Substitutions in a minibinder against 5-formyltetrahydrofolate cyclo-ligase

The target is 5-formyltetrahydrofolate cyclo-ligase from Bacillota, an enzyme of folate metabolism.

Target sequence: MNKIEARKYAKAQISKMSSAQKEWASGAIADALSGLFEFAHAPKVFVYLGTDAEPNTEEIVGLALMLEKVVCVPRVCGEDMKAIAISPFTNFKTNKWGILEPVGSHSVDDPTIALVPMVAFDGLKRAGHGKGYYDRYLASHDCFVIGLAFDCQQVEGLETDSFDVPLDVLVTEKRIIDASGERANPYGADMP

Starting binder, 64 residues: MTLRERYFRRLLDAESIEEFLEVFREYAERLAESGEMSREEVIELFIVFFDVFLKRLRRRLRRR

Computed backbone of the complex, before any changes:
């Protein structure tokens, strides 16, 4: 399956999820992430601010701040993306694409982990929106890459190319996938 | 583990709204004594932490 077909399929699956299902799934992902060794021990976390088509990260950001991690979020600067530090007191503004960005300017150069979104996944392979922002960022930063996705975003036989950066771990509301295989997300049972 | 880290863990692990509010009240008194945060900053901290706590509490109650 090429990336165009994969994105089309995955977007159709996401559109079938209700707001309640997305909220529940995002909570299960947050709970699983809180117990993941690489998140729990990371002093610096780069985390996306999610759209309605992505797992919501608001709780994860709050949790990371409560754990006194350095939390940074993306700001788009031309064709590049920077990781901008935030605190509970940070003001945000909406950019020209309708995405929240922090007002402050303190860049974090070396996050320990990156929590990244996607449109589709197949194991540890991912397809983004096609702009390459995360692939370019991850190519120049040595961080542990955790993908967050709804389980329905899975496709089979996803074709990727040489500049696509794979995930180290994928977390959905149903599963946690890494190089050794997959296991159930213990918080994903009994989805309403 | 610092005093601040102990408060944050107690807030995260609170099992009721009453427990959370009591722990936060205690922490807010310490912050007032130290003077290192403004009243407005303490309020913003509360808003962020309470939101996380409520989301986690609601899921726990739905599970049993």
């Amino acid at each position: 399956m090429n990336k165009i077909e994969a994105r089309k399929y995955a977007k159709a699956q996401i559109s079938k999820m209700s707001s309640a299902q997305k909220e529940w799934a995002s909570g299960a992902i947050a709970d699983a992430l809180s117990g993941l060794f690489e998140f729990a021990h990371a002093p610096k976390v780069f985390v996306y601010l999610g759209t309605d088509a992505e797992p919501n990260t608001e709780e994860i950001v709050g949790l990371a701040l409560m754990l006194e991690k350095v939390v940074c979020v993306p700001r788009v600067c031309g064709e590049d993306m920077k990781a901008i530090a935030i605190s509970p007191f940070t003001n945000f503004k909406t950019n020209k694409w309708g995405i929240l960005e922090p007002v402050g300017s303190h860049s974090v150069d070396d996050p320990t982990i990156a929590l990244v979104p996607m449109v589709a996944f197949d194991g540890l392979k991912r397809a983004g929106h096609g702009k390459g922002y995360y692939d370019r960022y991850l190519a120049s930063h040595d961080c542990f890459v955790i993908g967050l996705a709804f389980d329905c975003q899975q496709v089979e036989g996803l074709e990727t190319d040489s500049f696509d950066v794979p995930l180290d771990v994928l977390v959905t509301e149903k599963r946690i996938i890494d190089a050794s295989g997959e296991r159930a997300n213990p918080y994903g049972a009994d989805m309403p | 583990m610092t005093l601040r880290e102990r408060y944050f863990r107690r807030l995260l692990d609170a099992e009721s709204i009453e427990e959370f509010l009591e722990v936060f009240r205690e922490y807010a008194e310490r912050l007032a004594e130290s003077g290192e945060m403004s009243r407005e900053e303490v309020i913003e901290l509360f808003i962020v932490f309470f939101d996380v706590f409520l989301k986690r509490l609601r899921r726990r109650l739905r599970r049993r």

The site includes the target's helical residues W24, G27, D31, S34, E58, E59, G62, L63, L65, M66 and L67, and its loop residues E68, P88, F89 and Y187. All structures and binding outcomes here are computed, not measured. Each variant is built on the incumbent, the best design so far, and compared with it.

1. The F49->V variant is predicted to engage the target far less strongly than the incumbent. F49, in binder helix 3, packs against target M66; with valine, no reliable complex emerges. The short side chain probably cannot reach the methionine as the ring does.

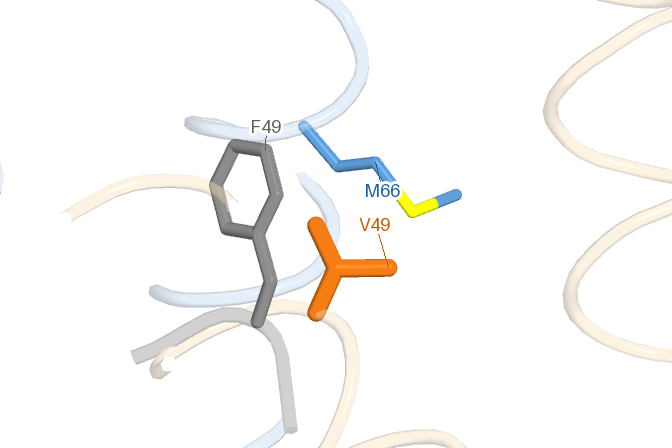
F49->V beside target M66, with the old side chain gray, the new one orange and target residues blue. Only one of the repeated predictions is pictured each time, with dashes for its possible hydrogen bonds; the description keeps to bonds found in a majority of the models.

2. Predicted binding after R63->N is worse than the incumbent's. Near the end of helix 3, the arginine forms a salt bridge with target D31, lies against target Y187 and hydrogen-bonds to its backbone. Asparagine instead touches and hydrogen-bonds to target D190, apparently a poor exchange for the lost charge and reach.

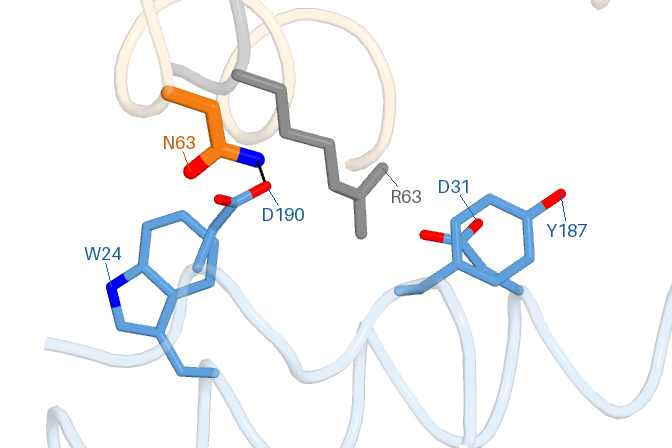
R63->N with target W24, D31, Y187 and D190.

3. With R59->Y, the modelled complex binds far less tightly. Binder R59, in helix 3, lies over target G27 and D31 and forms salt bridges with target D31 and E59. Tyrosine cannot pair with these acids in the same way, which may be why the variant has no dependable placement.

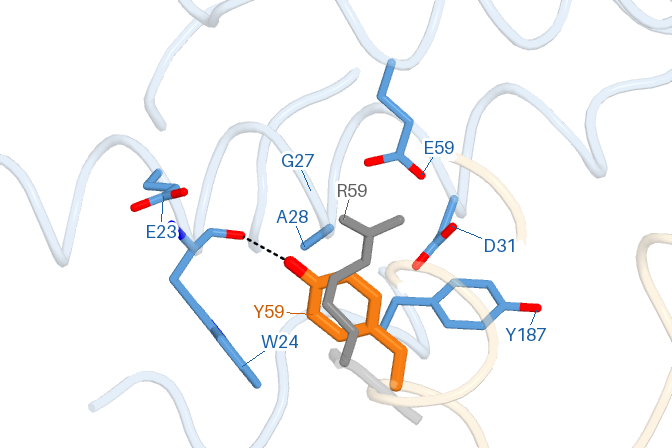
R59->Y with target G27, D31, E59 and their neighbours.

4. E41->Y comes out of the prediction as probably a worse binder. Both side chains touch target F89 from helix 3, but binder L45 now loses its contact with target P88. The ring may disturb how the helix sits against this loop.

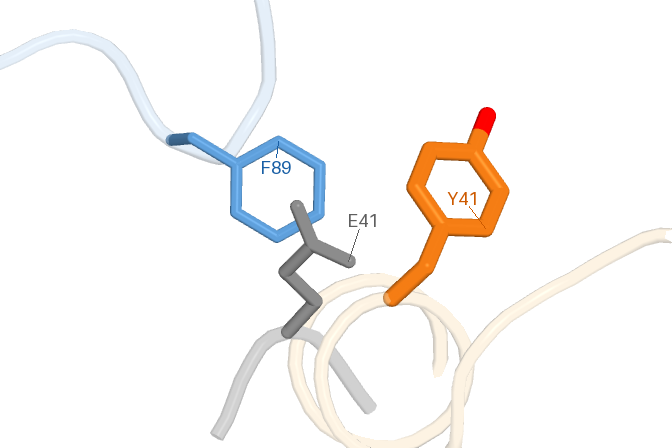
E41->Y beside target F89.

5. The R59->Q variant looks like a far worse binder in the model, with no trustworthy docked structure. Glutamine is flexible and polar but uncharged. Together with the tyrosine result, this suggests that target D31 and E59 need a long, positive partner.

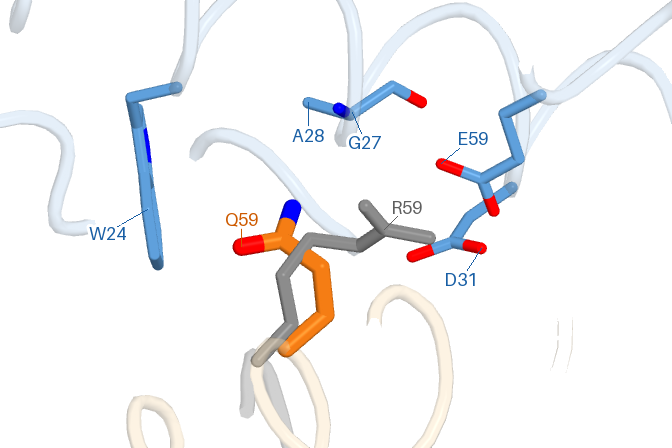
R59->Q with target G27, D31, E59 and their neighbours.

6. With E41->P/V52->A/R56->H, the predicted complex seems far more loosely bound, and its arrangement is uncertain. These helix 3 residues previously supply contact with target F89 (E41), packing on target G62 and M66 (V52), and a salt bridge to target D31 (R56). Proline can distort a helix, alanine fills less space and histidine is mostly neutral, but their effects cannot be separated.

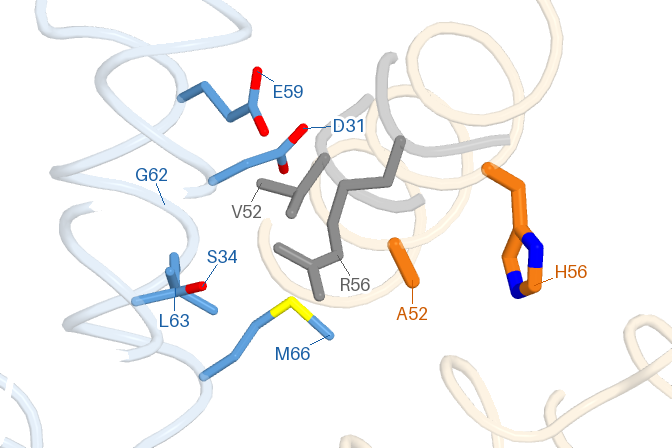
R56->H and V52->A, overlaid on the earlier design's pose, near target D31, G62 and M66.

7. The E5->K/F49->Y/K55->E variant is expected to engage the target far less strongly, and it finds no convincing binding mode. In the incumbent, E5 in helix 1 sits near the like-charged target E68, F49 meets target M66, and K55 in helix 3 pairs with target E58 while touching target E59. Placing glutamate beside those last two acids is a plausible cause, though it is not tested alone.

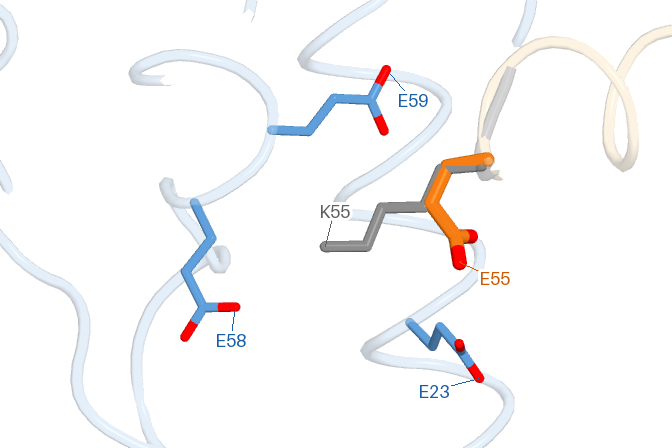
K55->E with target E23, E58 and E59.

8. Computed binding after R62->I is on par with the incumbent's. The arginine in helix 3 only grazes target W24, whereas isoleucine packs against it, as binder R59 now does too. The added contact brings no evident benefit, and the substitution is not kept.

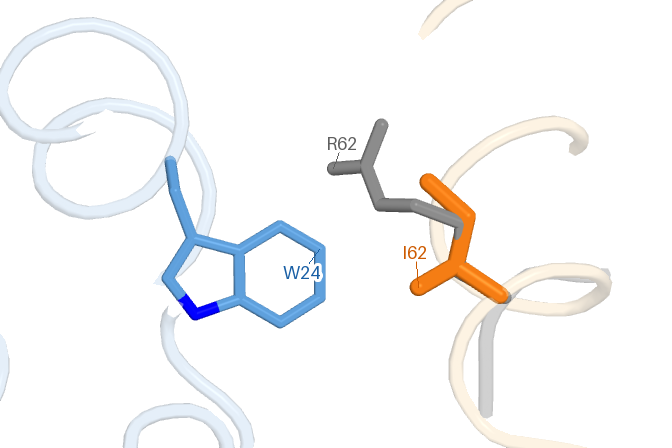
R62->I beside target W24.

9. The complex with the E44->K variant is predicted to bind more tightly, making it the new incumbent. Both residues rest on target F89 from helix 3, so the contacts do not explain the gain. Lysine may suit the aromatic ring, or the generally acidic site, better than glutamate does.

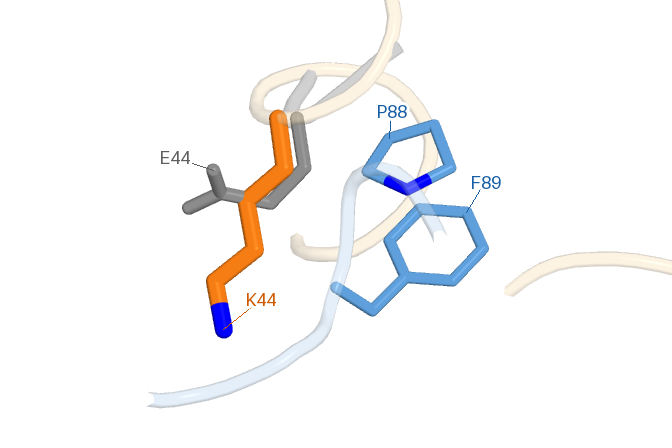
E44->K with target P88 and F89.

10. R4->K is probably a neutral change by prediction, and is not kept. Lysine in helix 1 preserves both the packing and the salt bridge with target E68, so the two bases appear interchangeable here.

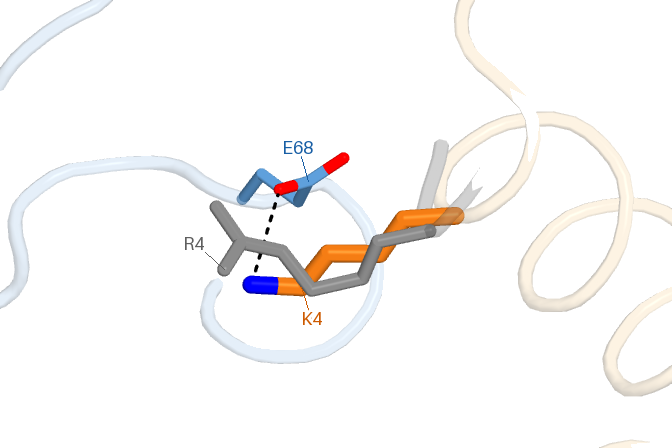
R4->K beside target E68.

11. The F8->I/V48->L/F49->Y variant looks like a better binder in the model and becomes the incumbent, with all three substitutions carried forward. I8 in helix 1 keeps the contacts with target M66 and E68, and Y49 stays on target M66. In helix 3, V48 touches target P88, whereas the longer L48 reaches target G62 and L65. Binder R4 stops packing on target E68. Fuller coverage of the target helix may help, but no single substitution can be credited. Y49 is evidently tolerated here, which points toward the other substitutions in variant 7.

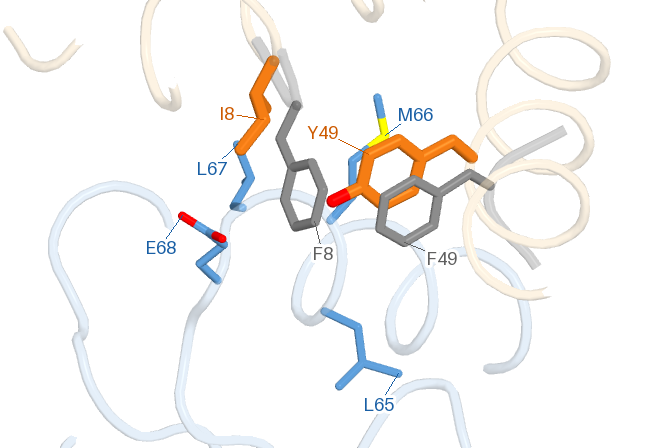
F8->I and F49->Y with target L65, M66, L67 and E68.

12. With L11->W, the computed complex seems far more loosely bound. L11 in helix 1 only brushes target M66. Tryptophan packs against it and binder R4 regains its packing on target E68, but binder I8 loses M66. The large ring probably crowds a patch that is already well filled.

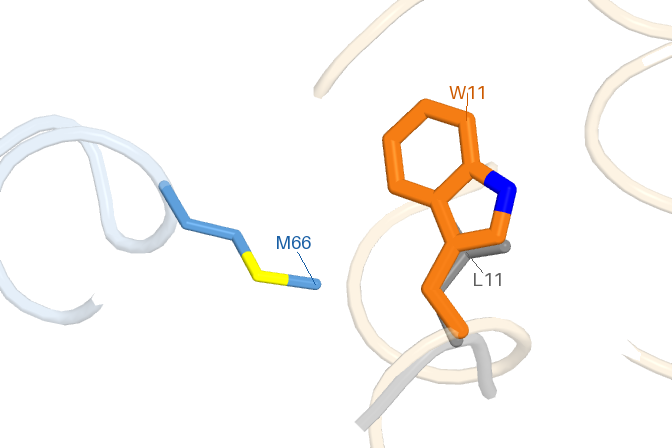
L11->W beside target M66.

13. The I17->V/L21->V/S38->T variant is predicted to engage the target about as strongly as the incumbent, and is not kept. Binder positions 17 and 21 in helix 2 and 38 in a loop make no persistent target contact before or after. Binder R63 loses its hydrogen bond to the backbone of target Y187, at no apparent cost.

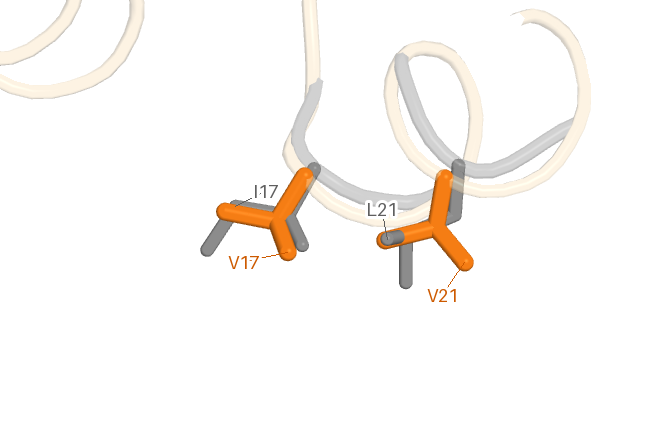
I17->V and L21->V, with no target residue near enough to draw.

14. Predicted binding after E41->Y, now on the current incumbent, is worse. Tyrosine again keeps the contact with target F89, and binder E40 gains one too. As in variant 4, however, binder L45 comes off target P88.

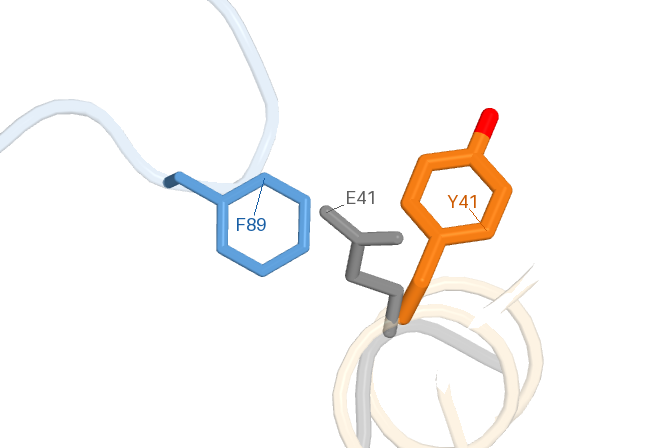
E41->Y beside target F89.

15. With R4->G, the modelled complex binds about as tightly, and the incumbent stays. Glycine gives up the salt bridge and scarcely reaches target E68. That ion pair therefore seems to contribute little, perhaps because it is exposed to water.

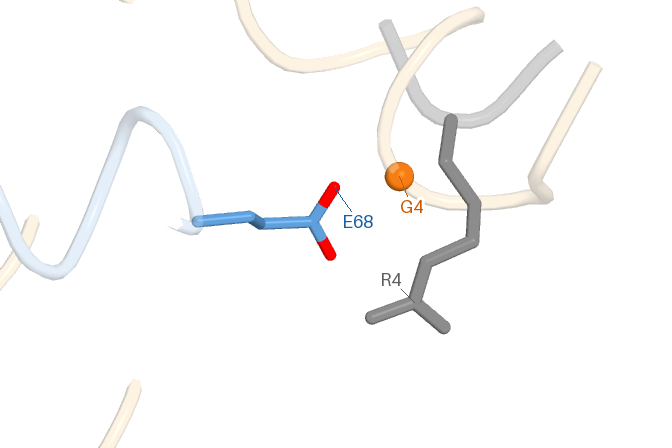
R4->G beside target E68.

16. E41->L is predicted to be a worse binder. Leucine keeps the contact with target F89, binder E40 also meets that ring, and binder R4 packs on target E68. Yet binder L45 again loses target P88. This loss accompanies both hydrophobic replacements at position 41, suggesting that they unsettle the fit against the loop.

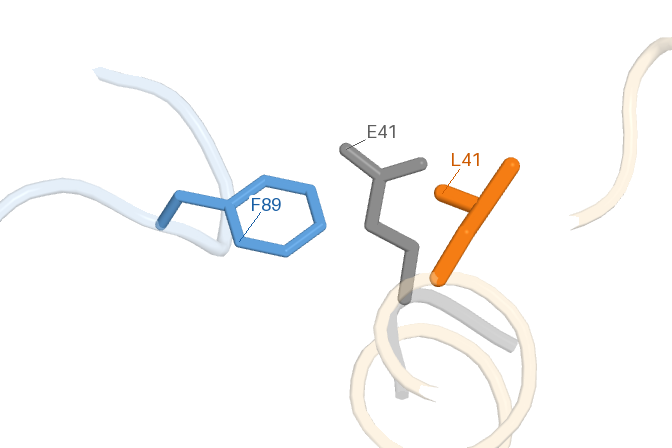
E41->L beside target F89.

17. The M37->Y variant looks like a better binder in the model and becomes the incumbent. M37, in the binder loop before helix 3, touches target F89 in the starting design but no longer does so consistently. Tyrosine packs against F89, and binder R4 regains its packing on target E68. An aromatic partner at this position probably covers F89 without upsetting the neighbouring helix.

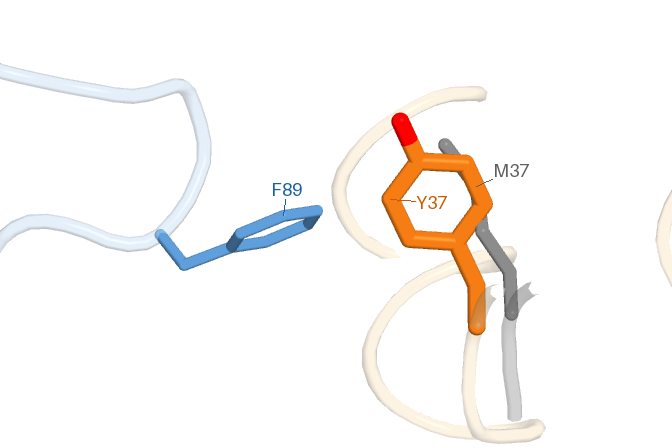
M37->Y beside target F89.

18. With L48->Y, the predicted complex seems far more loosely bound. In the incumbent, L48 touches target G62, L65 and P88, and tyrosine touches the same residues. The contacts alone do not explain the drop; the rigid, polar-tipped ring may fit this space poorly.

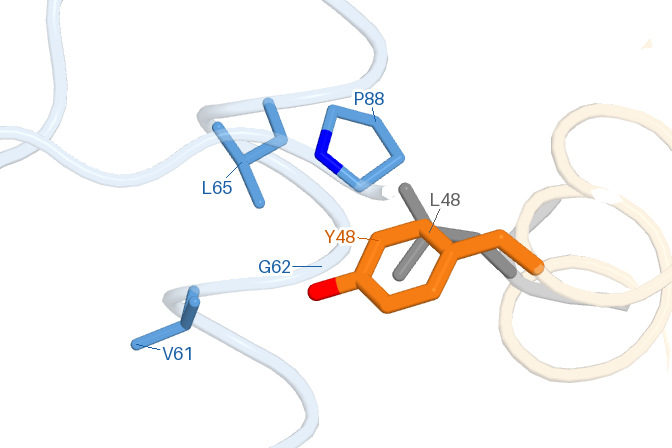
L48->Y with target V61, G62, L65 and P88.

The best design overall is variant 17, which carries F8->I/M37->Y/E44->K/V48->L/F49->Y. It is predicted to bind far better than the starting design, and its modelled interface is confident.

Final binder: MTLRERYIRRLLDAESIEEFLEVFREYAERLAESGEYSREEVIKLFILYFDVFLKRLRRRLRRR

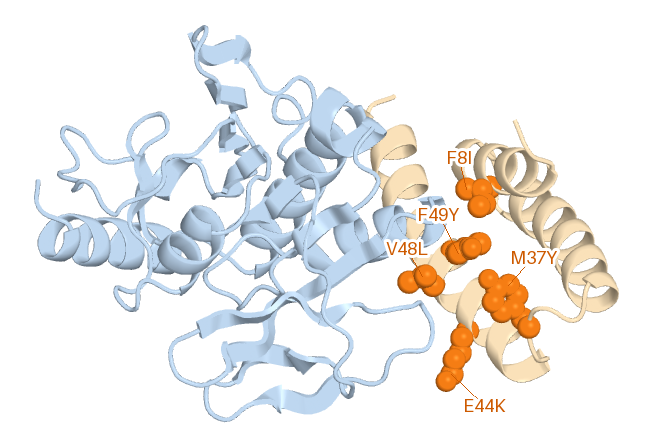
The final complex, with the target pale blue, the binder pale orange and side chains that differ from the start as orange spheres.

The predictions favor a binder that covers the hydrophobic patch around target G62, L63, L65 and M66 with closely fitted side chains. Binder I8, L11, L12, L48, Y49 and V52 do this in the final model. Position 49 appears to need the reach of an aromatic ring, whereas tryptophan at 11 and tyrosine at 48 are strongly disfavored.

At the acidic patch of target D31 and E59, the predictions favor long, positive side chains: binder R59 above all, then R63. Uncharged replacements at either position are best avoided, as probably is an acid at binder position 55, although that evidence comes from a combined variant.

Around target P88 and F89, the favored binder residues are tyrosine at 37, lysine at 44 and glutamate rather than tyrosine or leucine at 41, with L45 staying on P88. The salt bridge to target E68 and extra packing on target W24 make little predicted difference.